Our target was a helix-turn-helix transcriptional regulator from Vibrio: MDRFLKISAVPNHLAISKPTLYRWIAQGKFISPIVFGGNTSIIKESELKEYMSRVVAGENRQTITADIEMKRTKKLLAATH

And here is the nanobody we started from: EVQLVESGGGLVQPGRSLTLSCAASGFTISGRFNGWYRQAPGKQRELVAAITRFGTNYADSVKGRFTISRDNAKNSIYLQMNSLRPEDTALYYCAASPAGVYELGYWGQGTQVTVSS

Co-folded model of the target and the binder:
Amino acid sequence: MDRFLKISAVPNHLAISKPTLYRWIAQGKFISPIVFGGNTSIIKESELKEYMSRVVAGENRQTITADIEMKRTKKLLAATH
Amino acid sequence: EVQLVESGGGLVQPGRSLTLSCAASGFTISGRFNGWYRQAPGKQRELVAAITRFGTNYADSVKGRFTISRDNAKNSIYLQMNSLRPEDTALYYCAASPAGVYELGYWGQGTQVTVSS
């Protein structure tokens, strides 16, 4: 089972400011959080790990972000009925 | 009050076209995952078309025939359905939800599409 991280915890994990994180999200340079109900927004730990490993490998952040978010959609389209 | 209202369904012959509309009120659809789902008799609900900030995606069964679009000024989502087949018969739902988390979204009441000769 995948773990969820609150978006509010992500700046500390990345050693960046909260305004920087939201600027990156708006620029398509970081993955969008998922609304988990109420006012809670989360990131899947597996998605964050993929993102960070690909950044370390030198891949373009906008490309990584697009790939991860499009996989979310493809998984929904492939869900069993 | 948050509301999604689907319209445009009906009875059509195979090979014909329909355009479904979904009007959203009480929230803004831009920047969210938006999708069209359908549920045929005896089947589970399935996502057939989705639009995100990075583009659109379609189920293989409708690719090339259906087109999802979004009009942010009218806060509305559309599904253009071409070359309709009897297997497209279903109750079609508009949804707005975060990508990857189906049950956290908003849903309409559905609009019926029936394709038969």

The site spanned two parts of the target. One ran from helical Ile25 and Ala26, through a loop carrying Ser32 and Pro33, into strands bearing Ile34, Val35 and Ser41. The other was a helical stretch from Gln62 to Leu77, mixing charged and nonpolar side chains.

Every structure and outcome you will meet was predicted, and none was measured. At each step, a script changed the best design so far, which I'll call the template. The first template had no reliably predicted position on the target.

## Step 1: Position 54

F54T, in the nanobody's CDR2 loop, ranked worse. It traded an aromatic ring for a small polar side chain, but neither design was placed firmly enough for contacts to tell us why.

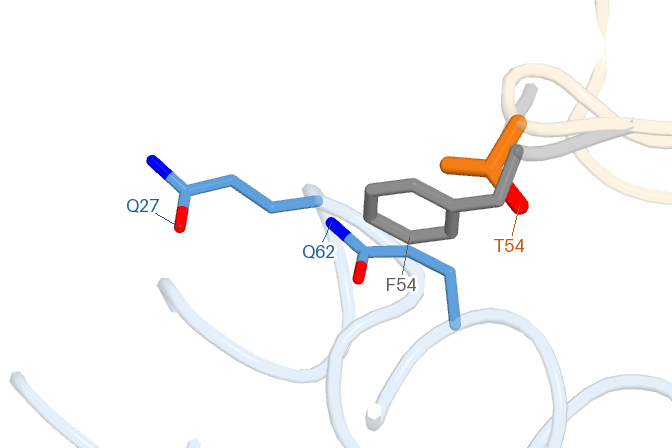
F54T is overlaid near target Gln27 and Gln62, with the old side chain gray, the new one orange and target residues blue. In every panel, a dashed line is a polar contact in that particular model; only those that persist from model to model count as bonds in the text.

## Step 2: Positions 54 and 101

F54V+V101L was also disfavored by the calculation. It removed the same ring and enlarged a nonpolar side chain in CDR3. Again we had no dependable contacts to read, and the starting design remained the template.

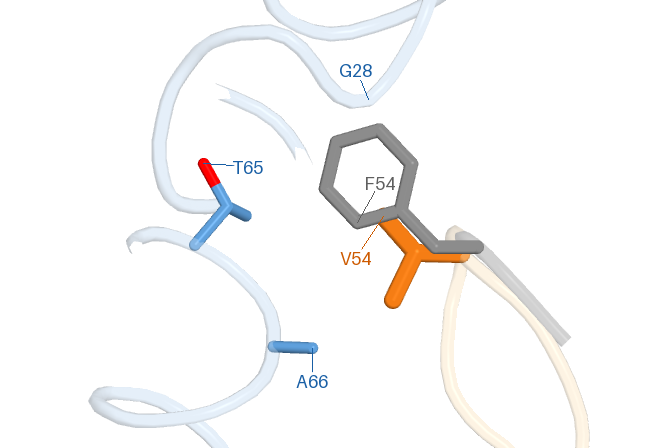
An overlay shows F54V near target Gly28, Thr65 and Ala66.

## Step 3: Positions 99 and 102

A99E+Y102F, both in CDR3, ranked higher and became the template. The nanobody now had a defined pose. Its Phe102, a tyrosine minus the hydroxyl, lay against target Arg72 and Thr73 and made a main-chain hydrogen bond with target Pro33. The new glutamate found no lasting partner. That pointed toward the phenylalanine, although the pair was never separated.

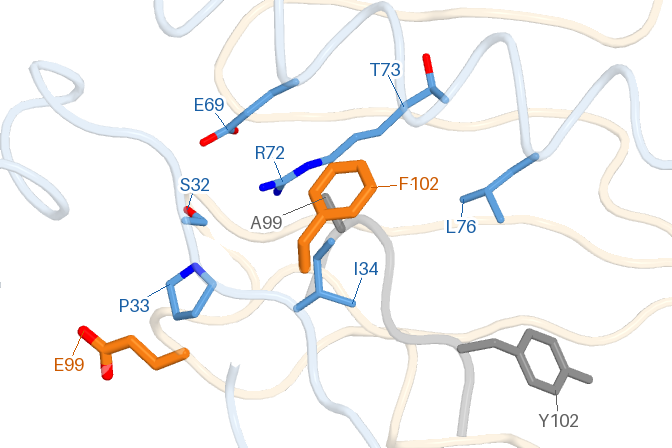
An overlay shows Y102F and A99E with target Pro33, Arg72 and Thr73.

## Step 4: Positions 101 and 103

With V101K+E103G, the modelled interface improved, and both CDR3 changes were carried forward. The old valine and glutamate had each rested against target Val35. Lysine, with its long hydrocarbon stem and polar tip, kept that contact and hydrogen-bonded to target Ser41, while glycine made no steady contact.

Nearby, the nanobody's Phe102 added a main-chain bond to target Val35 and reached target Leu76. Its Phe33, Ala50 and Thr52 lost some packing on the helical stretch, so a better fit along the strands may have outweighed that loss.

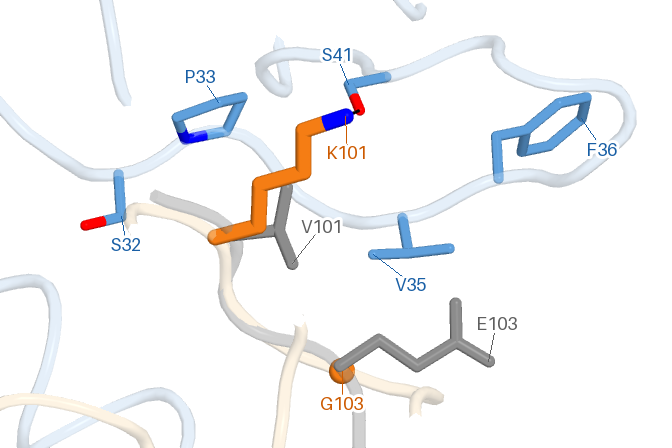
V101K and E103G appear beside target Pro33, Val35 and Ser41.

## Step 5: Positions 53, 55, 57 and 102

R53W+G55Q+N57D+F102Y ranked far lower, with no reliable pose. In the template's CDR2, Arg53 had formed a salt bridge with target Glu69 and hydrogen bonds to target Ser32 and the backbone of target Ile25 and Phe30. Tryptophan could hardly reproduce that network. But the nanobody's Asn57 had packed against target Leu77 and its Phe102 against target Arg72, so the blame could not be assigned.

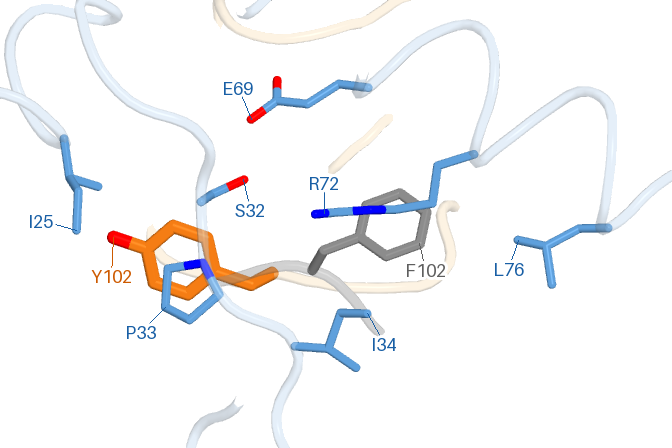
F102Y is shown among target Pro33, Ile34, Arg72 and Leu76.

## Step 6: Positions 50 and 102

A50H+F102Q was computed to be strongly unfavorable, and the placement became uncertain. Ala50, in CDR2, had only grazed target Thr73. Histidine may have crowded that spot, or glutamine may have been a poor substitute for the ring lying against target Arg72 and Leu76.

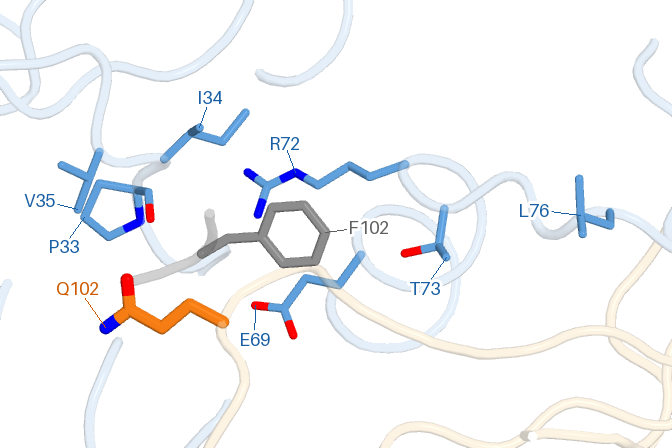
F102Q is drawn with target Pro33, Val35, Arg72 and Leu76.

## Step 7: Position 105

G105Q, alone in CDR3, ranked far worse. The glycine had made no steady target contact, yet the defined pose was lost, so contacts did not explain this one. Perhaps this version of the loop depended on glycine's flexibility.

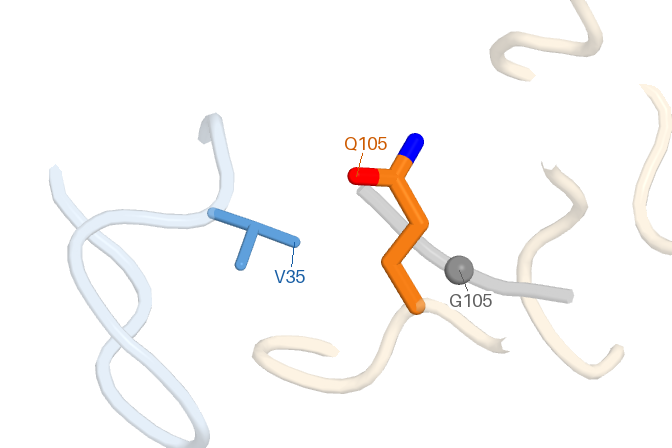
G105Q appears near target Val35.

## Step 8: Position 52

The calculation strongly disfavored T52N, in CDR2. Threonine had merely brushed target Met70 and Thr73, while the asparagine variant could not be placed reliably. Such light contacts offered little explanation for so large a drop.

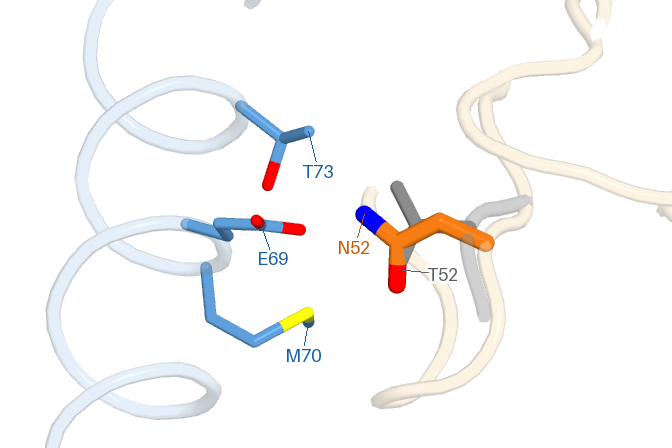
An overlay shows T52N beside target Glu69, Met70 and Thr73.

## Step 9: Position 53

R53H ranked far lower, again without a trustworthy pose. This time the CDR2 arginine was changed by itself. Histidine is shorter and mostly uncharged, so it probably could not link target Glu69 with the hydrogen-bond partners around target Ser32.

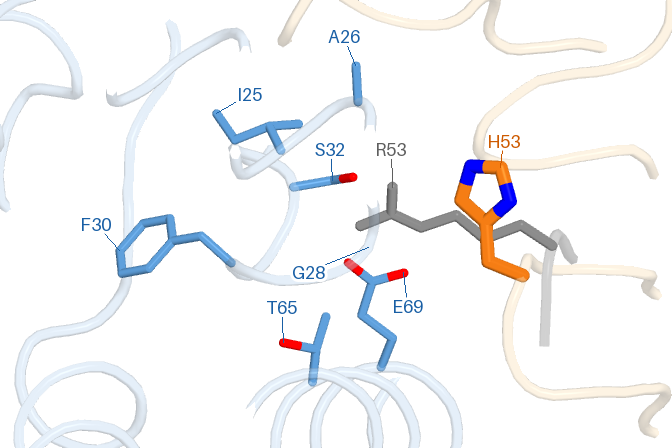
An overlay shows R53H with target Ile25, Phe30, Ser32 and Glu69.

## Step 10: Positions 98 and 100

P98M+G100L, in CDR3, left the ranking about level, so the template stayed. Leucine packed against target Ala26, where glycine had only skimmed the nearby surface, and the nanobody's Phe102 picked up target Ile34. Methionine, however, gave up most of proline's contact with target Val35. Gain and loss may have cancelled.

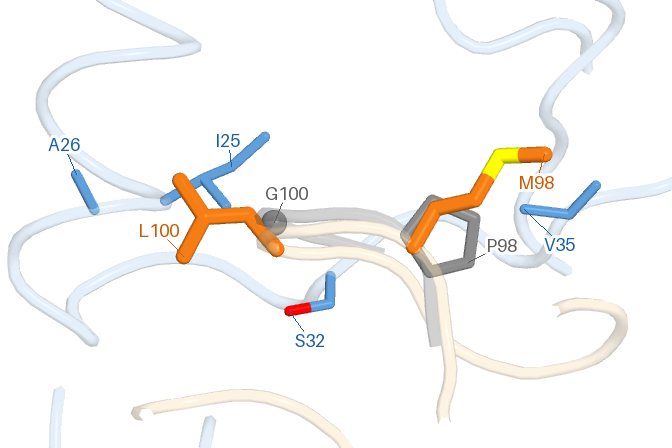
G100L and P98M are shown with target Ile25, Ala26, Ser32 and Val35.

## Step 11: Positions 52, 100, 104 and 105

T52N+G100F+L104F+G105Q was favored by the calculation, and all four entered the template. In CDR3, Phe100 covered target Ile25 and Ala26, a nonpolar patch that glycine had no side chain to fill. Position 104 shifted its glancing contact from target Val35 to Leu76, position 52 still touched only lightly, and position 105 had no steady partner. The nanobody's Phe33, Asn57 and Phe102 gained packing on target Leu76, Thr73 and Ile34, respectively.

Notice that T52N and G105Q had each ranked far worse alone. Their effects apparently depended on their company. The ring at 100 was a plausible source of the gain, but it was never tested by itself.

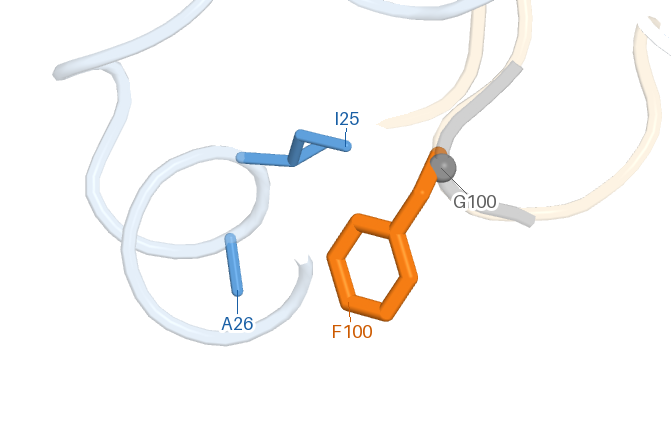
G100F appears beside target Ile25 and Ala26.

## Step 12: Positions 33, 52, 54 and 59

With F33H+N52I+F54N+A59F, the modelled interface deteriorated sharply. Phe54 in CDR2 had lain across target Thr65, Ala66, Glu69 and Met70, and asparagine held none of them. Phe33 in CDR1 had met target Thr73 and Leu76, whereas histidine just grazed target Ser32. The new isoleucine and phenylalanine did pack against target Thr73 and Leu77, but seemingly could not make up for those losses.

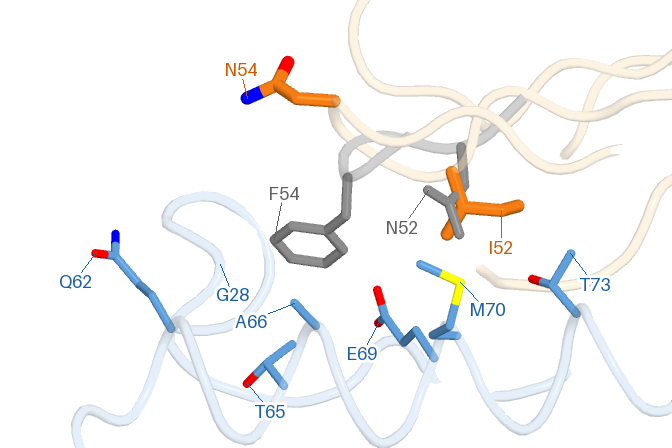
F54N and N52I are drawn with target Thr65, Ala66, Glu69, Met70 and Thr73.

## Step 13: Positions 101 and 102

K101V+F102Y ranked lower. Valine sat against target Pro33 and Val35 but lost lysine's hydrogen bond to target Ser41. Tyrosine preserved CDR3's main-chain pairing and even added hydrogen bonding to target Thr73. Either losing the lysine or burying a hydroxyl could have been the cost; new hydrogen bonds did not guarantee a better rank.

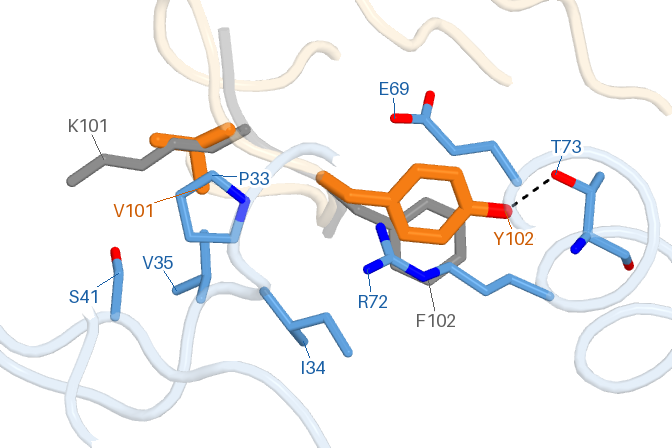
F102Y and K101V appear with target Pro33, Val35, Ser41 and Thr73.

## Step 14: Position 34

N34M, in CDR1, was computed to be favorable and joined the template. Neither side chain made steady contact with the target. Elsewhere, the nanobody's Gln105 settled against target Val35, while its Lys101 lost packing on target Ser41 but kept the hydrogen bond. The benefit was presumably indirect, perhaps from methionine packing within the nanobody and supporting its loops.

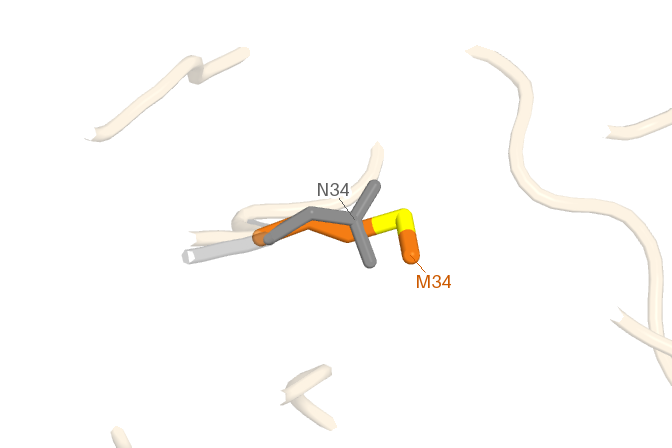
N34M is shown with no target residue close enough to draw.

## Step 15: Positions 33, 54, 101 and 102

F33W+F54Y+K101Y+F102N ranked far worse, leaving no dependable pose. It enlarged two rings that had fitted against the target's helical stretch, replaced the lysine bonded to target Ser41, and removed the ring lying on target Ile34 and Arg72. Any of these could have contributed.

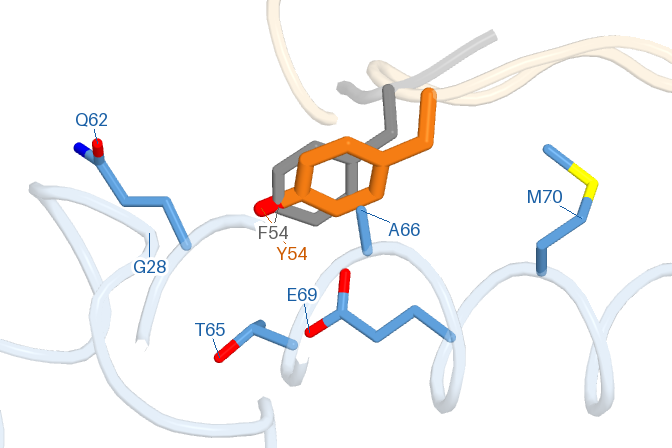
F54Y is drawn beside target Thr65, Ala66, Glu69 and Met70.

## Step 16: Positions 33, 53, 55 and 102

F33Y+R53K+G55T+F102Y was heavily disfavored by the calculation and could not be placed with confidence. Two packing rings gained hydroxyls, and a glycine that had brushed target Met70 gained a branched side chain. Lysine kept arginine's charge but lacked its flat, branching hydrogen-bond donor group, a likely liability that this combination did not isolate.

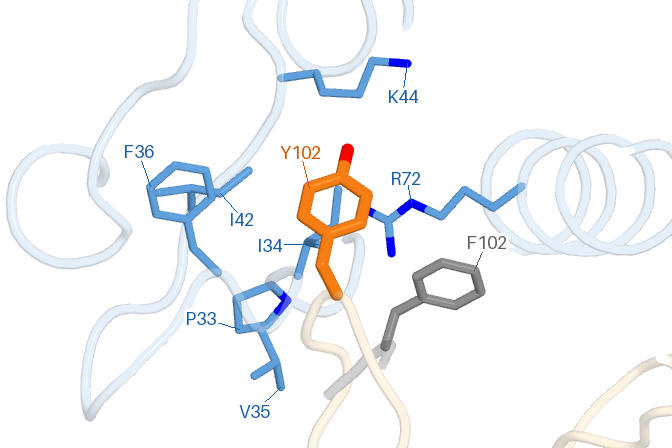
An overlay shows F102Y with target Pro33, Ile34, Val35 and Arg72.

## The design and its lessons

The best design came from step 14 and carried N34M+T52N+A99E+G100F+V101K+Y102F+E103G+L104F+G105Q. It ranked far higher than the start, with a confidently predicted interface.

Here is its sequence: EVQLVESGGGLVQPGRSLTLSCAASGFTISGRFMGWYRQAPGKQRELVAAINRFGTNYADSVKGRFTISRDNAKNSIYLQMNSLRPEDTALYYCAASPEFKFGFQYWGQGTQVTVSS

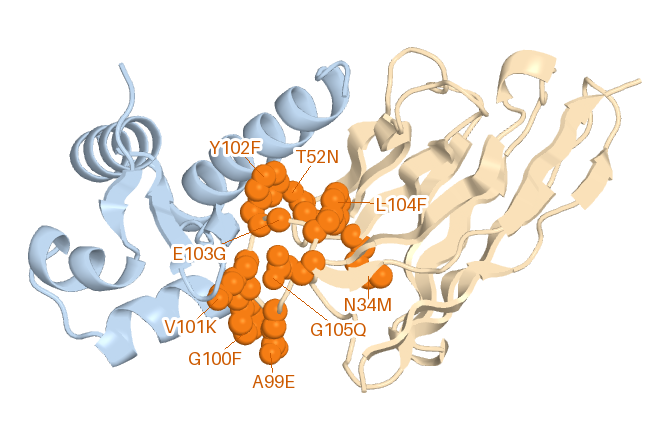
The whole complex shows the target in pale blue and the nanobody in pale orange, with side chains that differ from the start as orange spheres.

So what did this target want from a binder? The predictions favored arginine at nanobody position 53, linking target Glu69 to the region around target Ser32. Around it they favored phenylalanines: at 33 and 54 on the helical stretch, at 100 over target Ile25 and Ala26, and at 102 against target Ile34 and Arg72, with its main chain paired to target Pro33 and Val35.

The nanobody's Lys101 supplied both reach and a polar tip for target Ser41, and joined Pro98 and Gln105 around target Val35. Its Asn57, Phe104 and framework Leu47 together covered target Leu76 and Leu77, while methionine was preferred at 34, away from the contacts.

The predictions argued against replacing the nanobody's Arg53 or shrinking its Phe54. They also disfavored more polar side chains at 33 and 102, though that evidence came only from combined changes. And they cautioned against installing Asn52 or Gln105 alone, since each was accepted only alongside other changes.